Nanobody mutants against a DUF1508 domain-containing protein

The target was a DUF1508 domain-containing protein from Amycolatopsis, and the sequence used may represent just one domain of it.

Target sequence: MKNADDRRPGNVRTPRFQLIGGHDGSTRWRLLGSNNVSLGLGVVDYRDSTECATAIQWLCRNLSRTRMDLTHLNGIQWRWVLHSGSGPIATATRPYGRKIEAKRGYERFVAAVGIAAESGSDGRILDWRAKYRLDSPP

The site of interest was made mostly of strands and loops. The target's strands contributed R28, L41, D69, T71, L73, R79, V81, H83, T91 and A92. Its loops supplied V43, V44, D45, R47, N74, the stretch from S84 to P88, and T93, while E51 lay in a helix. The binder was a nanobody of 116 residues, and numbering is sequential along each chain, with no antibody scheme applied.

Starting nanobody: EVQLVESGGGLVQAGGSLRLSCAASGSISSIFMQGWYRQAPGKQRVVVASIWSTGPFRYSNSVKGRFTISRDNAKNTVYLQMNSLKPEDTAVYYCWLLDLDLNSYWGQGTQVTVSS

This is the structural model for those sequences.
């Protein structure tokens, strides 16, 4: 029982935020599920990891003040988009073929936000995949 | 490989109007979202208005009813019509584009100054 509650990132498969970097020095985040699949991405480019971590904390504390819209892309794909009071902040990492799948994807994202908030997703987990693109099959 | 160029900024008296334009050029893949952000002196860049390729668009509460975002698909140009301008609207306005691969592109910014 002791030591089993260690919430440090790494070997524990819990939902968690990860900071990802771009070539231009900007910072974004993604939310990984327990199976390491990306459930969602921040759409805002932050100046540095500190600003990005602050935005993550705001989301975790203020999810009830956000609003989700389902967007029908190209008439054939669906994607959820999360808005704060003044603009979009997050979206699904990948589009879905059906509206219900996008809605369920958002529900998984919301559940994972709650769990990840307890794990302290700060700027210490920089996922190298941002350099090589997110997991998208050819 | 996408370039965004803003125009239409300037100095205007309170109550006046300006129309900002954002022309997109380069290899433009499928567009997910576009919008306008602004940055006032000493403050963070914040969203003003956004427009989706296929869906609803949104305005920040501070500009709702005064600003209108629109798009001319034939010219790959997004507009921001700004009416009833207030001194608090003074900022650098940036055009923003997010493609379906979630790559962000930003314009260089255009200054809007509203004098009392």
């Amino acid at each position: 029982m002791k030591n089993a509650d260690d919430r440090r990132p790494g070997n524990v498969r819990t939902p968690r935020f990860q900071l990802i970097g771009g070539h231009d020095g900007s910072t974004r985040w993604r939310l990984l599920g327990s199976n390491n699949v990306s459930l969602g991405l921040g759409v805002v480019d932050y100046r540095d990891s500190t600003e990005c971590a602050t935005a993550i904390q705001w989301l975790c504390r203020n999810l009830s003040r956000t609003r989700m819209d389902l967007t029908h892309l190209n008439g054939i794909q669906w994607r959820w988009v999360l808005h704060s009071g003044s603009g979009p902040i997050a979206t699904a990492t990948r589009p879905y073929g059906r509206k219900i799948e996008a809605k369920r994807g958002y529900e998984r994202f919301v559940a994972a936000v709650g769990i990840a908030a307890e794990s302290g997703s700060d700027g210490r987990i920089l996922d190298w995949r941002a350099k090589y693109r997110l997991d998208s099959p050819p | 490989e996408v370039q965004l160029v803003e125009s239409g900024g300037g100095l205007v008296q309170a109550g006046g109007s300006l129309r900002l334009s954002c022309a997109a050029s380069g290899s433009i893949s499928s567009i997910f979202m576009q919008g306008w952000y602004r940055q006032a002196p000493g403050k963070q860049r914040v969203v003003v208005a956004s427009i989706w390729s296929t869906g609803p668009f949104r305005y920040s509460n501070s500009v709702k009813g005064r600003f209108t975002i629109s798009r001319d698909n034939a010219k790959n140009t997004v507009y921001l019509q700004m009416n009833s301008l207030k001194p608090e609207d003074t900022a650098v306005y940036y055009c923003w584009l997010l493609d379906l691969d979630l790559n962000s592109y930003w314009g260089q910014g255009t200054q809007v100054t509203v004098s009392s």

All structures and binding effects described here were computed, and none was measured in an experiment. Each mutant was made from the running best and compared with it. The first running best was the starting nanobody, which could not be placed on the target with confidence.

L98F/S104Q, a pair of changes in CDR3, was predicted to weaken binding. Both enlarged the side chain, one to an aromatic ring and the other to a long amide. Neither the parent nor the mutant had a reliable placement, so there were no contacts to explain the loss or to divide it between the changes. The pair was dropped.

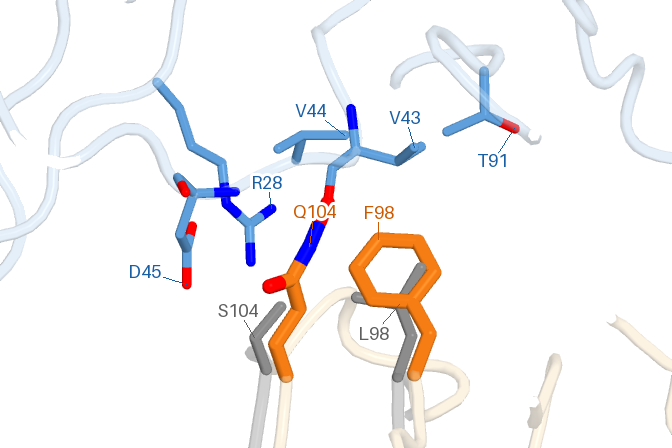
L98F and S104Q near target R28, V43, V44, D45 and T91, with old side chains in gray, new ones in orange and target residues in blue. The close-ups each come from a single predicted structure, whose polar contacts are dashed; a bond that most other predictions lack is treated as absent in the text.

R58I, in CDR2, was predicted to be tolerated, with no clear gain or loss. It exchanged a long, positively charged side chain for a branched hydrocarbon. The binding mode stayed uncertain, so the result said little about what this position needed, and the starting nanobody remained the running best.

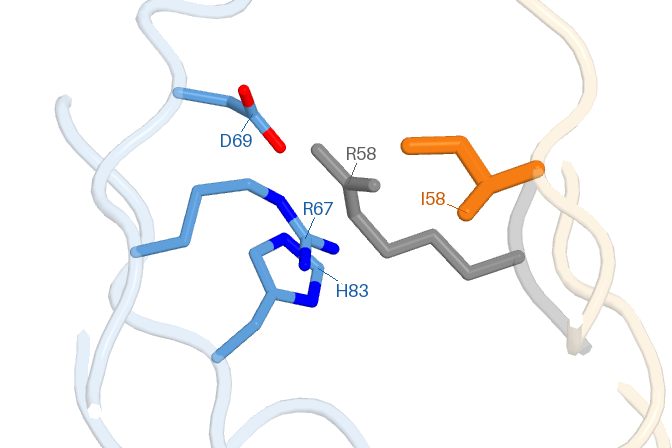
R58I with target R67, D69 and H83.

T54S, also in CDR2, was computed to be favorable. The nanobody now took up a defined position, in which S54 formed a hydrogen bond to the backbone of target H72. Serine keeps the hydroxyl of threonine but lacks its methyl group, which may have let the loop settle more easily against the target backbone. Without a dependable structure of the parent, that explanation was tentative. T54S became the running best.

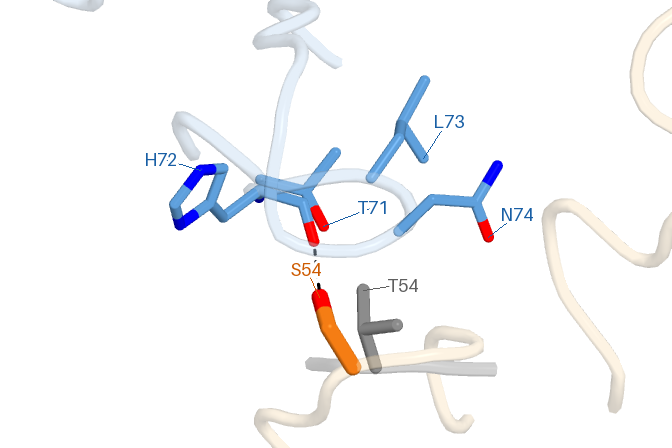
T54S with target T71, H72, L73 and N74.

S53W/L102A was predicted to be severely damaging, and the binding mode became uncertain again. In the running best, S53 of CDR2 had no persistent contact with the target. L102 of CDR3 lay against target L41 and T91 and made a hydrogen bond through its backbone to target R28. Alanine would remove most of that nonpolar surface, while tryptophan would add a great deal of bulk to CDR2. Either could have been responsible, and neither was kept.

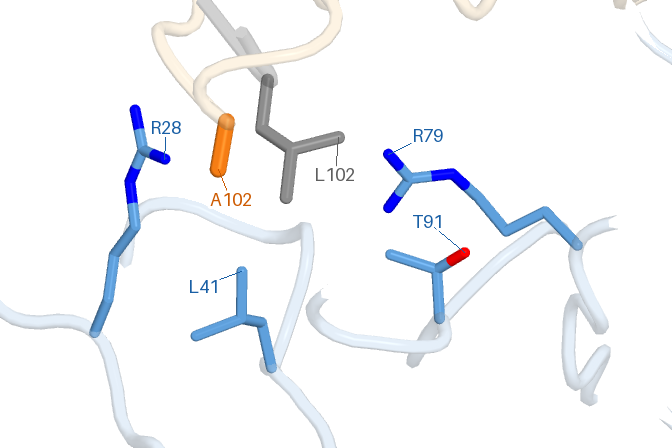
L102A with target R28, L41, R79 and T91.

L100D, in CDR3, was far inferior by the score. L100 had only grazed target R79, and an aspartate near that arginine might have seemed a natural match, yet the mutant had no trustworthy placement at all. A short carboxylate is costly to pull out of water unless it meets its partner in good geometry, and this position may have been too sheltered for it. The slight original contact did not by itself explain so large a loss. Leucine stayed.

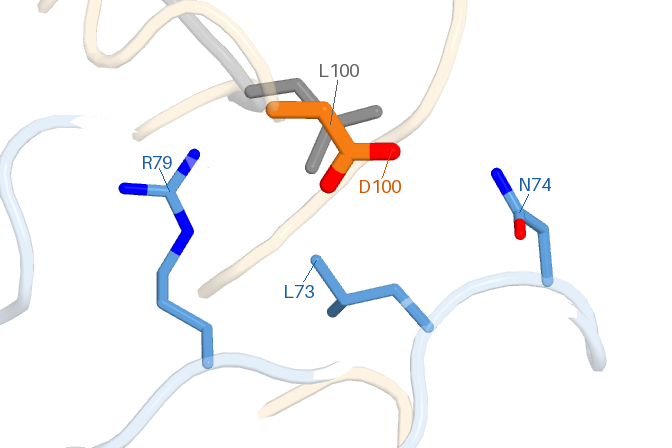
L100D with target L73, N74 and R79.

R58Y was computed to be unfavorable. The binder's R58 had formed a salt bridge with target D69, although it also sat close to the like charge of target R67. Tyrosine removed both the attraction and the repulsion and merely brushed target S84. The binder's W52 gained a contact with target V81, but the ring at 58 apparently offered too little in exchange for the salt bridge. The running best still carried T54S alone.

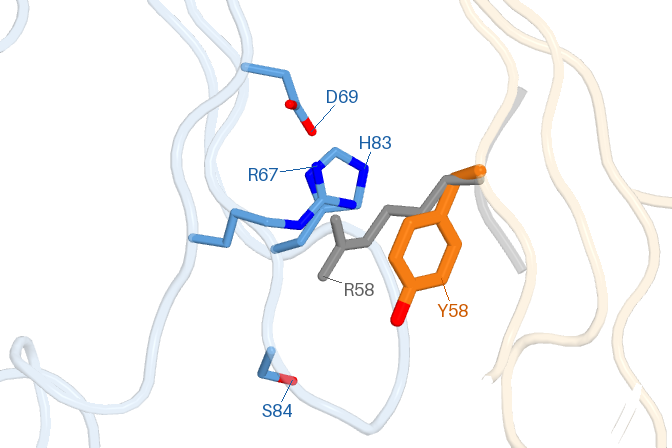
R58Y with target R67, D69, H83 and S84.

S54D/R58I was predicted to weaken binding. At position 54, the hydrogen bond to the backbone of target H72 gave way to faint contacts with target T71, H72 and L73. At position 58, the salt bridge to target D69 disappeared, and isoleucine came only loosely against target R67, H83 and G87. Elsewhere, binder W52 reached target V81 and binder S104 formed a hydrogen bond with target D45. Specific polar interactions in CDR2 had been traded for marginal ones, which may account for the result, though the share of each change was unknown. The pair was not retained.

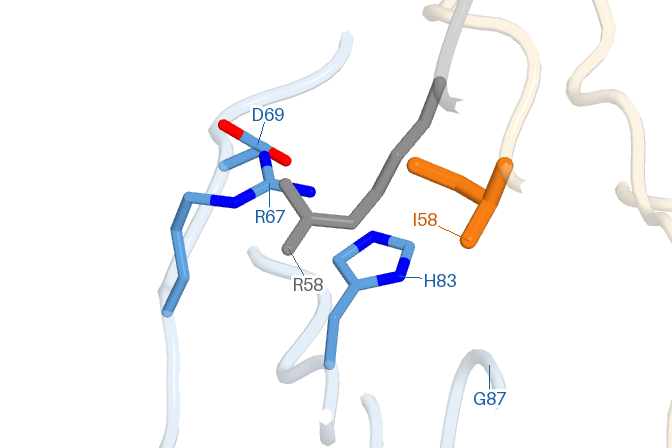
R58I with target R67, D69, H83 and G87.

W52K, in CDR2, was predicted to be advantageous. The tryptophan had rested against target D69, T71 and H83. Lysine formed a salt bridge with D69 and both lay along T71 and hydrogen-bonded to it. An acid beside a hydroxyl is a natural partner for an amino group on a flexible chain, so this patch probably rewarded polar complementarity more than aromatic area. In CDR3, W96 gained contact with target V43 and L102 with target T93. W52K joined T54S in the running best.

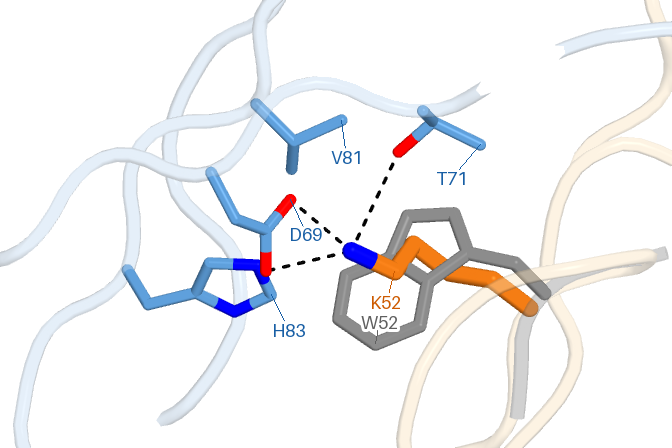
W52K with target D69, T71, V81 and H83.

R58Y, now in the presence of K52, was again inferior by the score. Here the arginine, still near target R67, had bridged to target D69 and had both touched and hydrogen-bonded to target H83. Tyrosine instead lay against target S86, G87 and P88, with hydrogen bonds to the backbone of G85 and G87, and the nanobody shifted on the target. Binder F57 gained target V81 and H83, and S104 bonded to target D45. However, binder M33 lost target V81, and W96 lost target V43 and P88. The good local fit of the ring seemed to come at the expense of the wider interface, and R58 was kept.

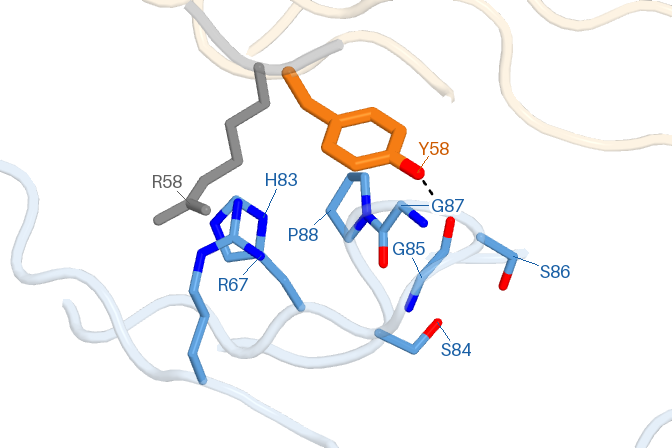
R58Y with target R67, H83 and the loop from S84 to P88.

M33N, in CDR1, was predicted to weaken binding sharply. Methionine had been in contact with target V81 and P88, both nonpolar, and with asparagine the complex could no longer be modelled with confidence. A shorter, polar amide would be expected to cover those surfaces poorly and would find no side-chain hydrogen-bond partner on either. The change was discarded.

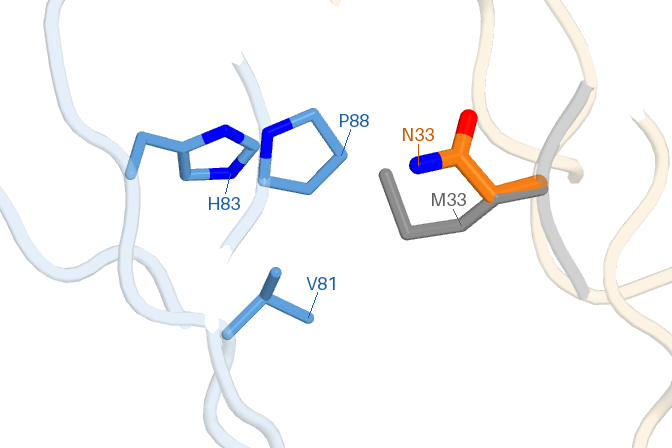
M33N, laid onto the pose of the earlier design, with target V81, H83 and P88.

S54D, this time alone and with K52 present, was computed to be favorable. Aspartate preserved the hydrogen bond to the backbone of target H72 and added close contact with target T71 and H72, while binder S104 gained a hydrogen bond to target D45. The closer fit may have supplied the benefit. The same aspartate had made only faint contacts alongside W52 and I58, which suggested that its value depended on the rest of CDR2. The running best now carried W52K and D54.

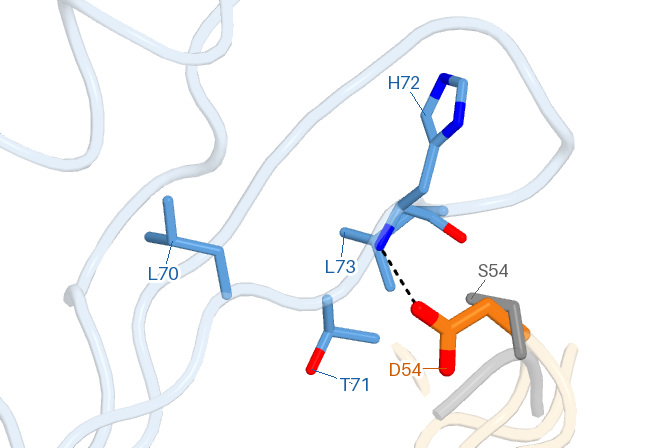
S54D with target L70, T71, H72 and L73.

S104N, in CDR3, was predicted to strengthen binding. Serine had offered a hydrogen bond to target D45. Asparagine bonded to the backbone of target V43 and nestled against V44 and D45. Binder W96 and the framework residue W106 also gained contact with target V44, and K52 bonded to the backbone of target L70. The short amide appeared to suit this target loop, reaching its backbone while neighboring residues closed around the valine. Glutamine had been tried here only together with L98F, so the two amides could not be compared directly. S104N was carried forward.

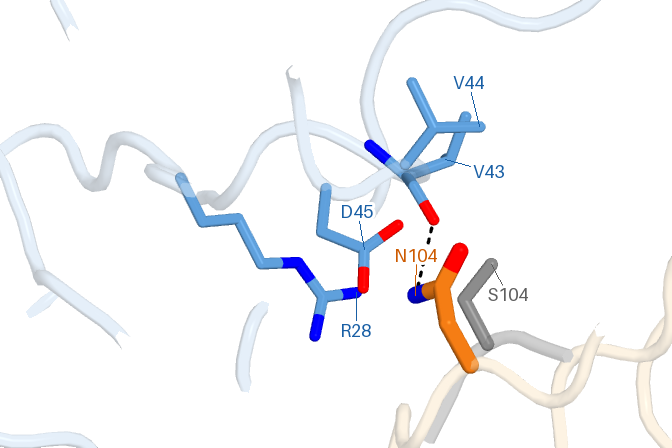
S104N with target R28, V43, V44 and D45.

D54S/R58I was superior by the score. The restored serine made no lasting target contact, whereas aspartate had touched target T71 and bonded to the backbone of H72. Isoleucine gave up the salt bridge to target D69 and the hydrogen bond to target H83, and rested against H83 and G87. Next to it, binder F57 came to lie over target D69, V81 and H83. Binder M33 lost target V81, and K52 lost its bond to the backbone of target L70 and its close packing with T71.

With K52 available to pair with target D69, the arginine may have become dispensable, unlike in the earlier mutant that combined I58 with W52. The new packing of F57 may also have helped, though it had appeared in an unfavorable R58Y mutant too. Neither change was tested alone in this background, so the gain belonged to the pair, which entered the running best.

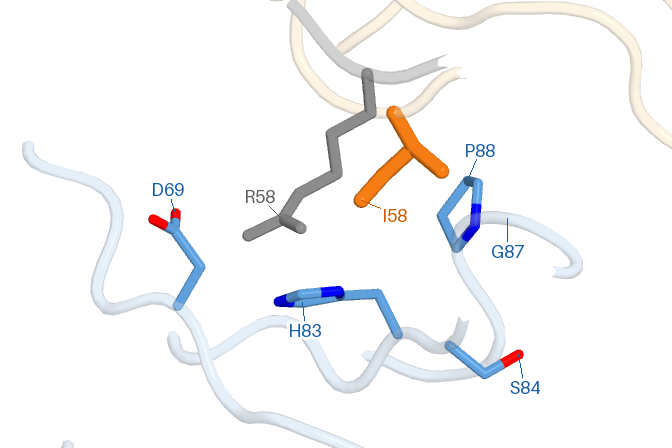
R58I with target D69, H83, S84, G87 and P88.

L102F was predicted to be highly damaging. Leucine had fitted among target L41, R79, T91 and T93. Phenylalanine kept the backbone hydrogen bond to target R28 and the contacts with R79 and T91, but exchanged L41 and T93 for V43 and V81. Binder F32 in CDR1 lost target R79 and T91, and S50 lost target P88, with a new contact between framework Q39 and target R47 in return. The larger, rigid ring probably crowded a surface that leucine had shared with F32. The mutant was set aside.

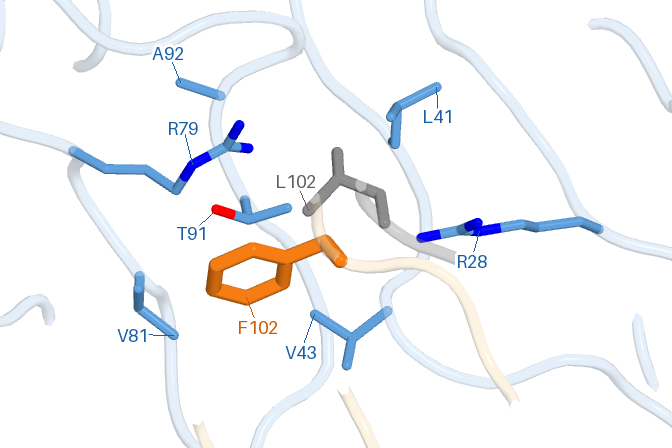
L102F with target R28, L41, V43, R79, V81, T91 and A92.

L102E was likewise computed to be strongly unfavorable, and it left the binding mode unresolved. Although target R28 and R79 were nearby, the leucine had engaged R28 through its backbone and used its side chain for packing. Glutamate presumably brought a charge into a space better filled by hydrocarbon. Together with the phenylalanine result and the alanine-containing pair, this pointed to a need for both the size and the nonpolar character of leucine, which was retained.

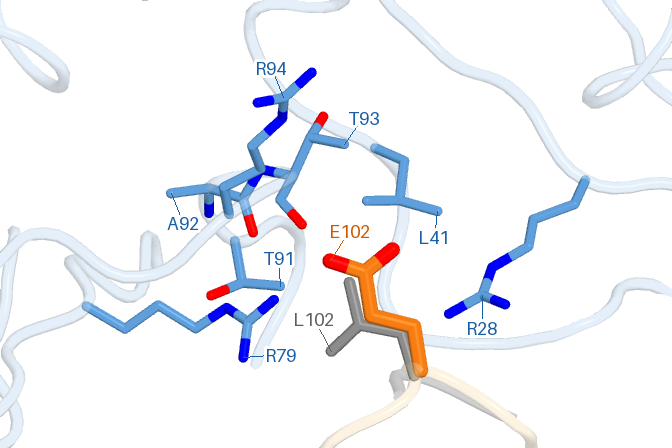
L102E, laid onto the pose of the earlier design, with target R28, L41, R79, T91, A92, T93 and R94.

W96L, at the base of CDR3, was predicted to weaken binding greatly. Tryptophan had covered target V43 and V44, whereas leucine reached only V44. Over in CDR2, F57 lost its contacts with target D69, V81 and H83. Being hydrophobic was evidently not enough here, and the broad indole may have helped hold the whole nanobody in its orientation. W96 stayed in the running best.

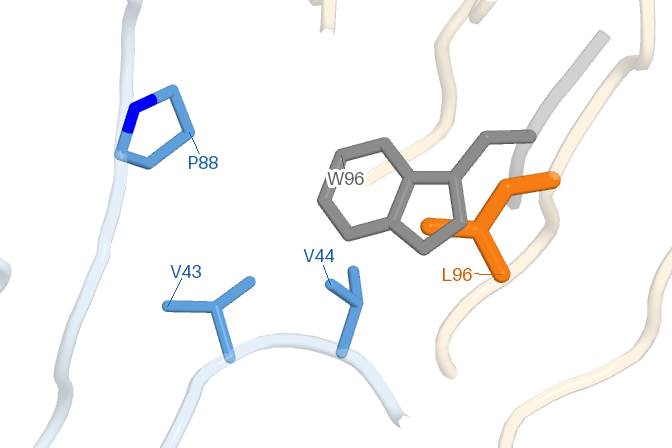
W96L with target V43, V44 and P88.

L100M was predicted to be tolerated, leaving binding about the same. By this stage, leucine lay against target L73 and formed a backbone hydrogen bond to target R79, and methionine reproduced both interactions. In light of the earlier aspartate, the position seemed to need a nonpolar side chain while allowing some freedom of shape. With no advantage, the change was not adopted.

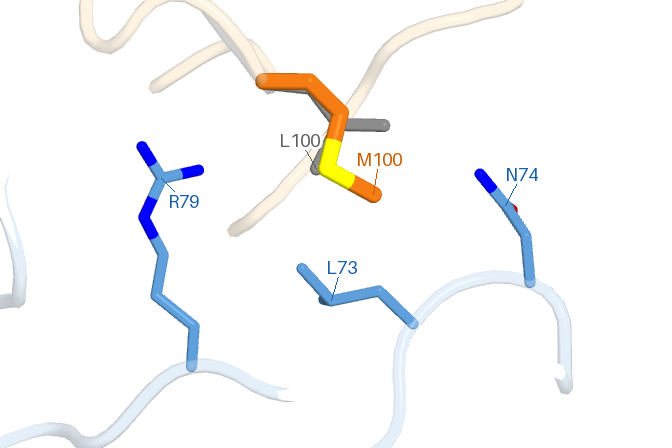
L100M with target L73, N74 and R79.

I58Q was computed to be roughly neutral. Isoleucine had leaned on target H83 and G87. Glutamine hydrogen-bonded to H83 and to the backbone of target S84, and touched S86 and G87. Binder M33 regained target V81, but F57 lost target D69, V81 and H83. The added polar bonds and the lost aromatic packing may have canceled out, and I58 was kept.

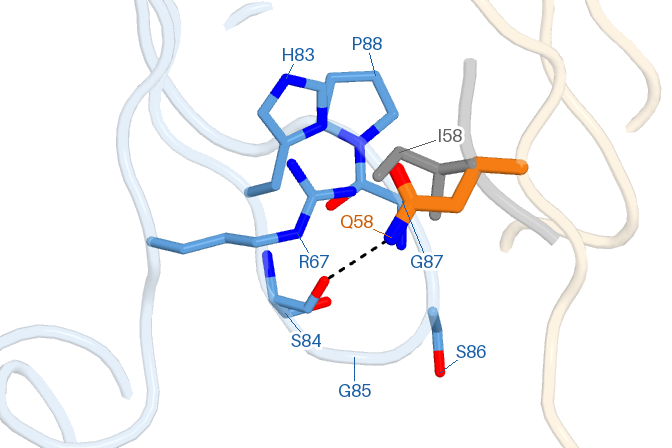
I58Q with target R67, H83 and the loop from S84 to P88.

The overall best design was therefore the one produced by D54S/R58I, which differed from the start by W52K/T54S/R58I/S104N. It was predicted to bind far better than the starting nanobody, and its interface was modelled with confidence.

Final nanobody: EVQLVESGGGLVQAGGSLRLSCAASGSISSIFMQGWYRQAPGKQRVVVASIKSSGPFIYSNSVKGRFTISRDNAKNTVYLQMNSLKPEDTAVYYCWLLDLDLNNYWGQGTQVTVSS

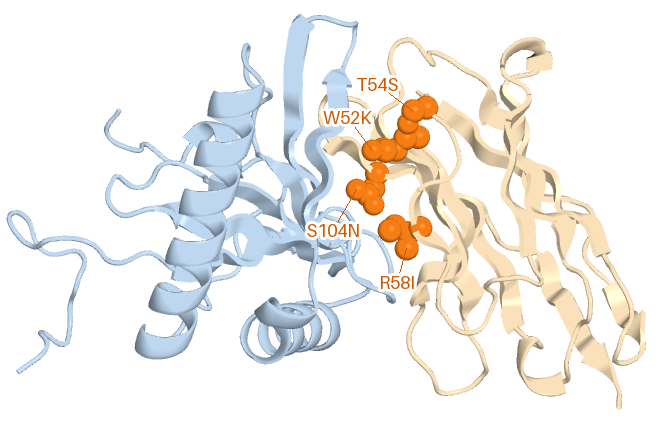
The whole final complex, with the target in pale blue, the binder in pale orange and the side chains that differ from the start as orange spheres.

The predictions favored a binder that covered the target's strands with well-fitted nonpolar side chains. Binder L102 sat among target L41, R79, T91 and T93, and a leucine or methionine at 100 met target L73, while the binder backbone at these positions bonded to target R28 and R79. A nonpolar M33 covered target P88. Binder F32 spanned target T71, L73, R79, V81 and T91, and F57 lay over target D69, V81 and H83, although neither aromatic was tested by substitution. The target loop from V43 to D45 was best served by a large aromatic at binder 96 and a short amide at 104, supported by L98 and the framework residues Y37, R45 and W106.

The clearest place for a charge was binder 52, where lysine paired with target D69 and T71. With that lysine present, isoleucine and glutamine did about equally well at 58, and position 54 took serine or aspartate depending on its neighbors. The predictions argued against acids at 100 or 102 despite the nearby target arginines, against aromatic rings in place of L102 or tyrosine at 58, and against shrinking W96 or replacing M33 with a short polar residue.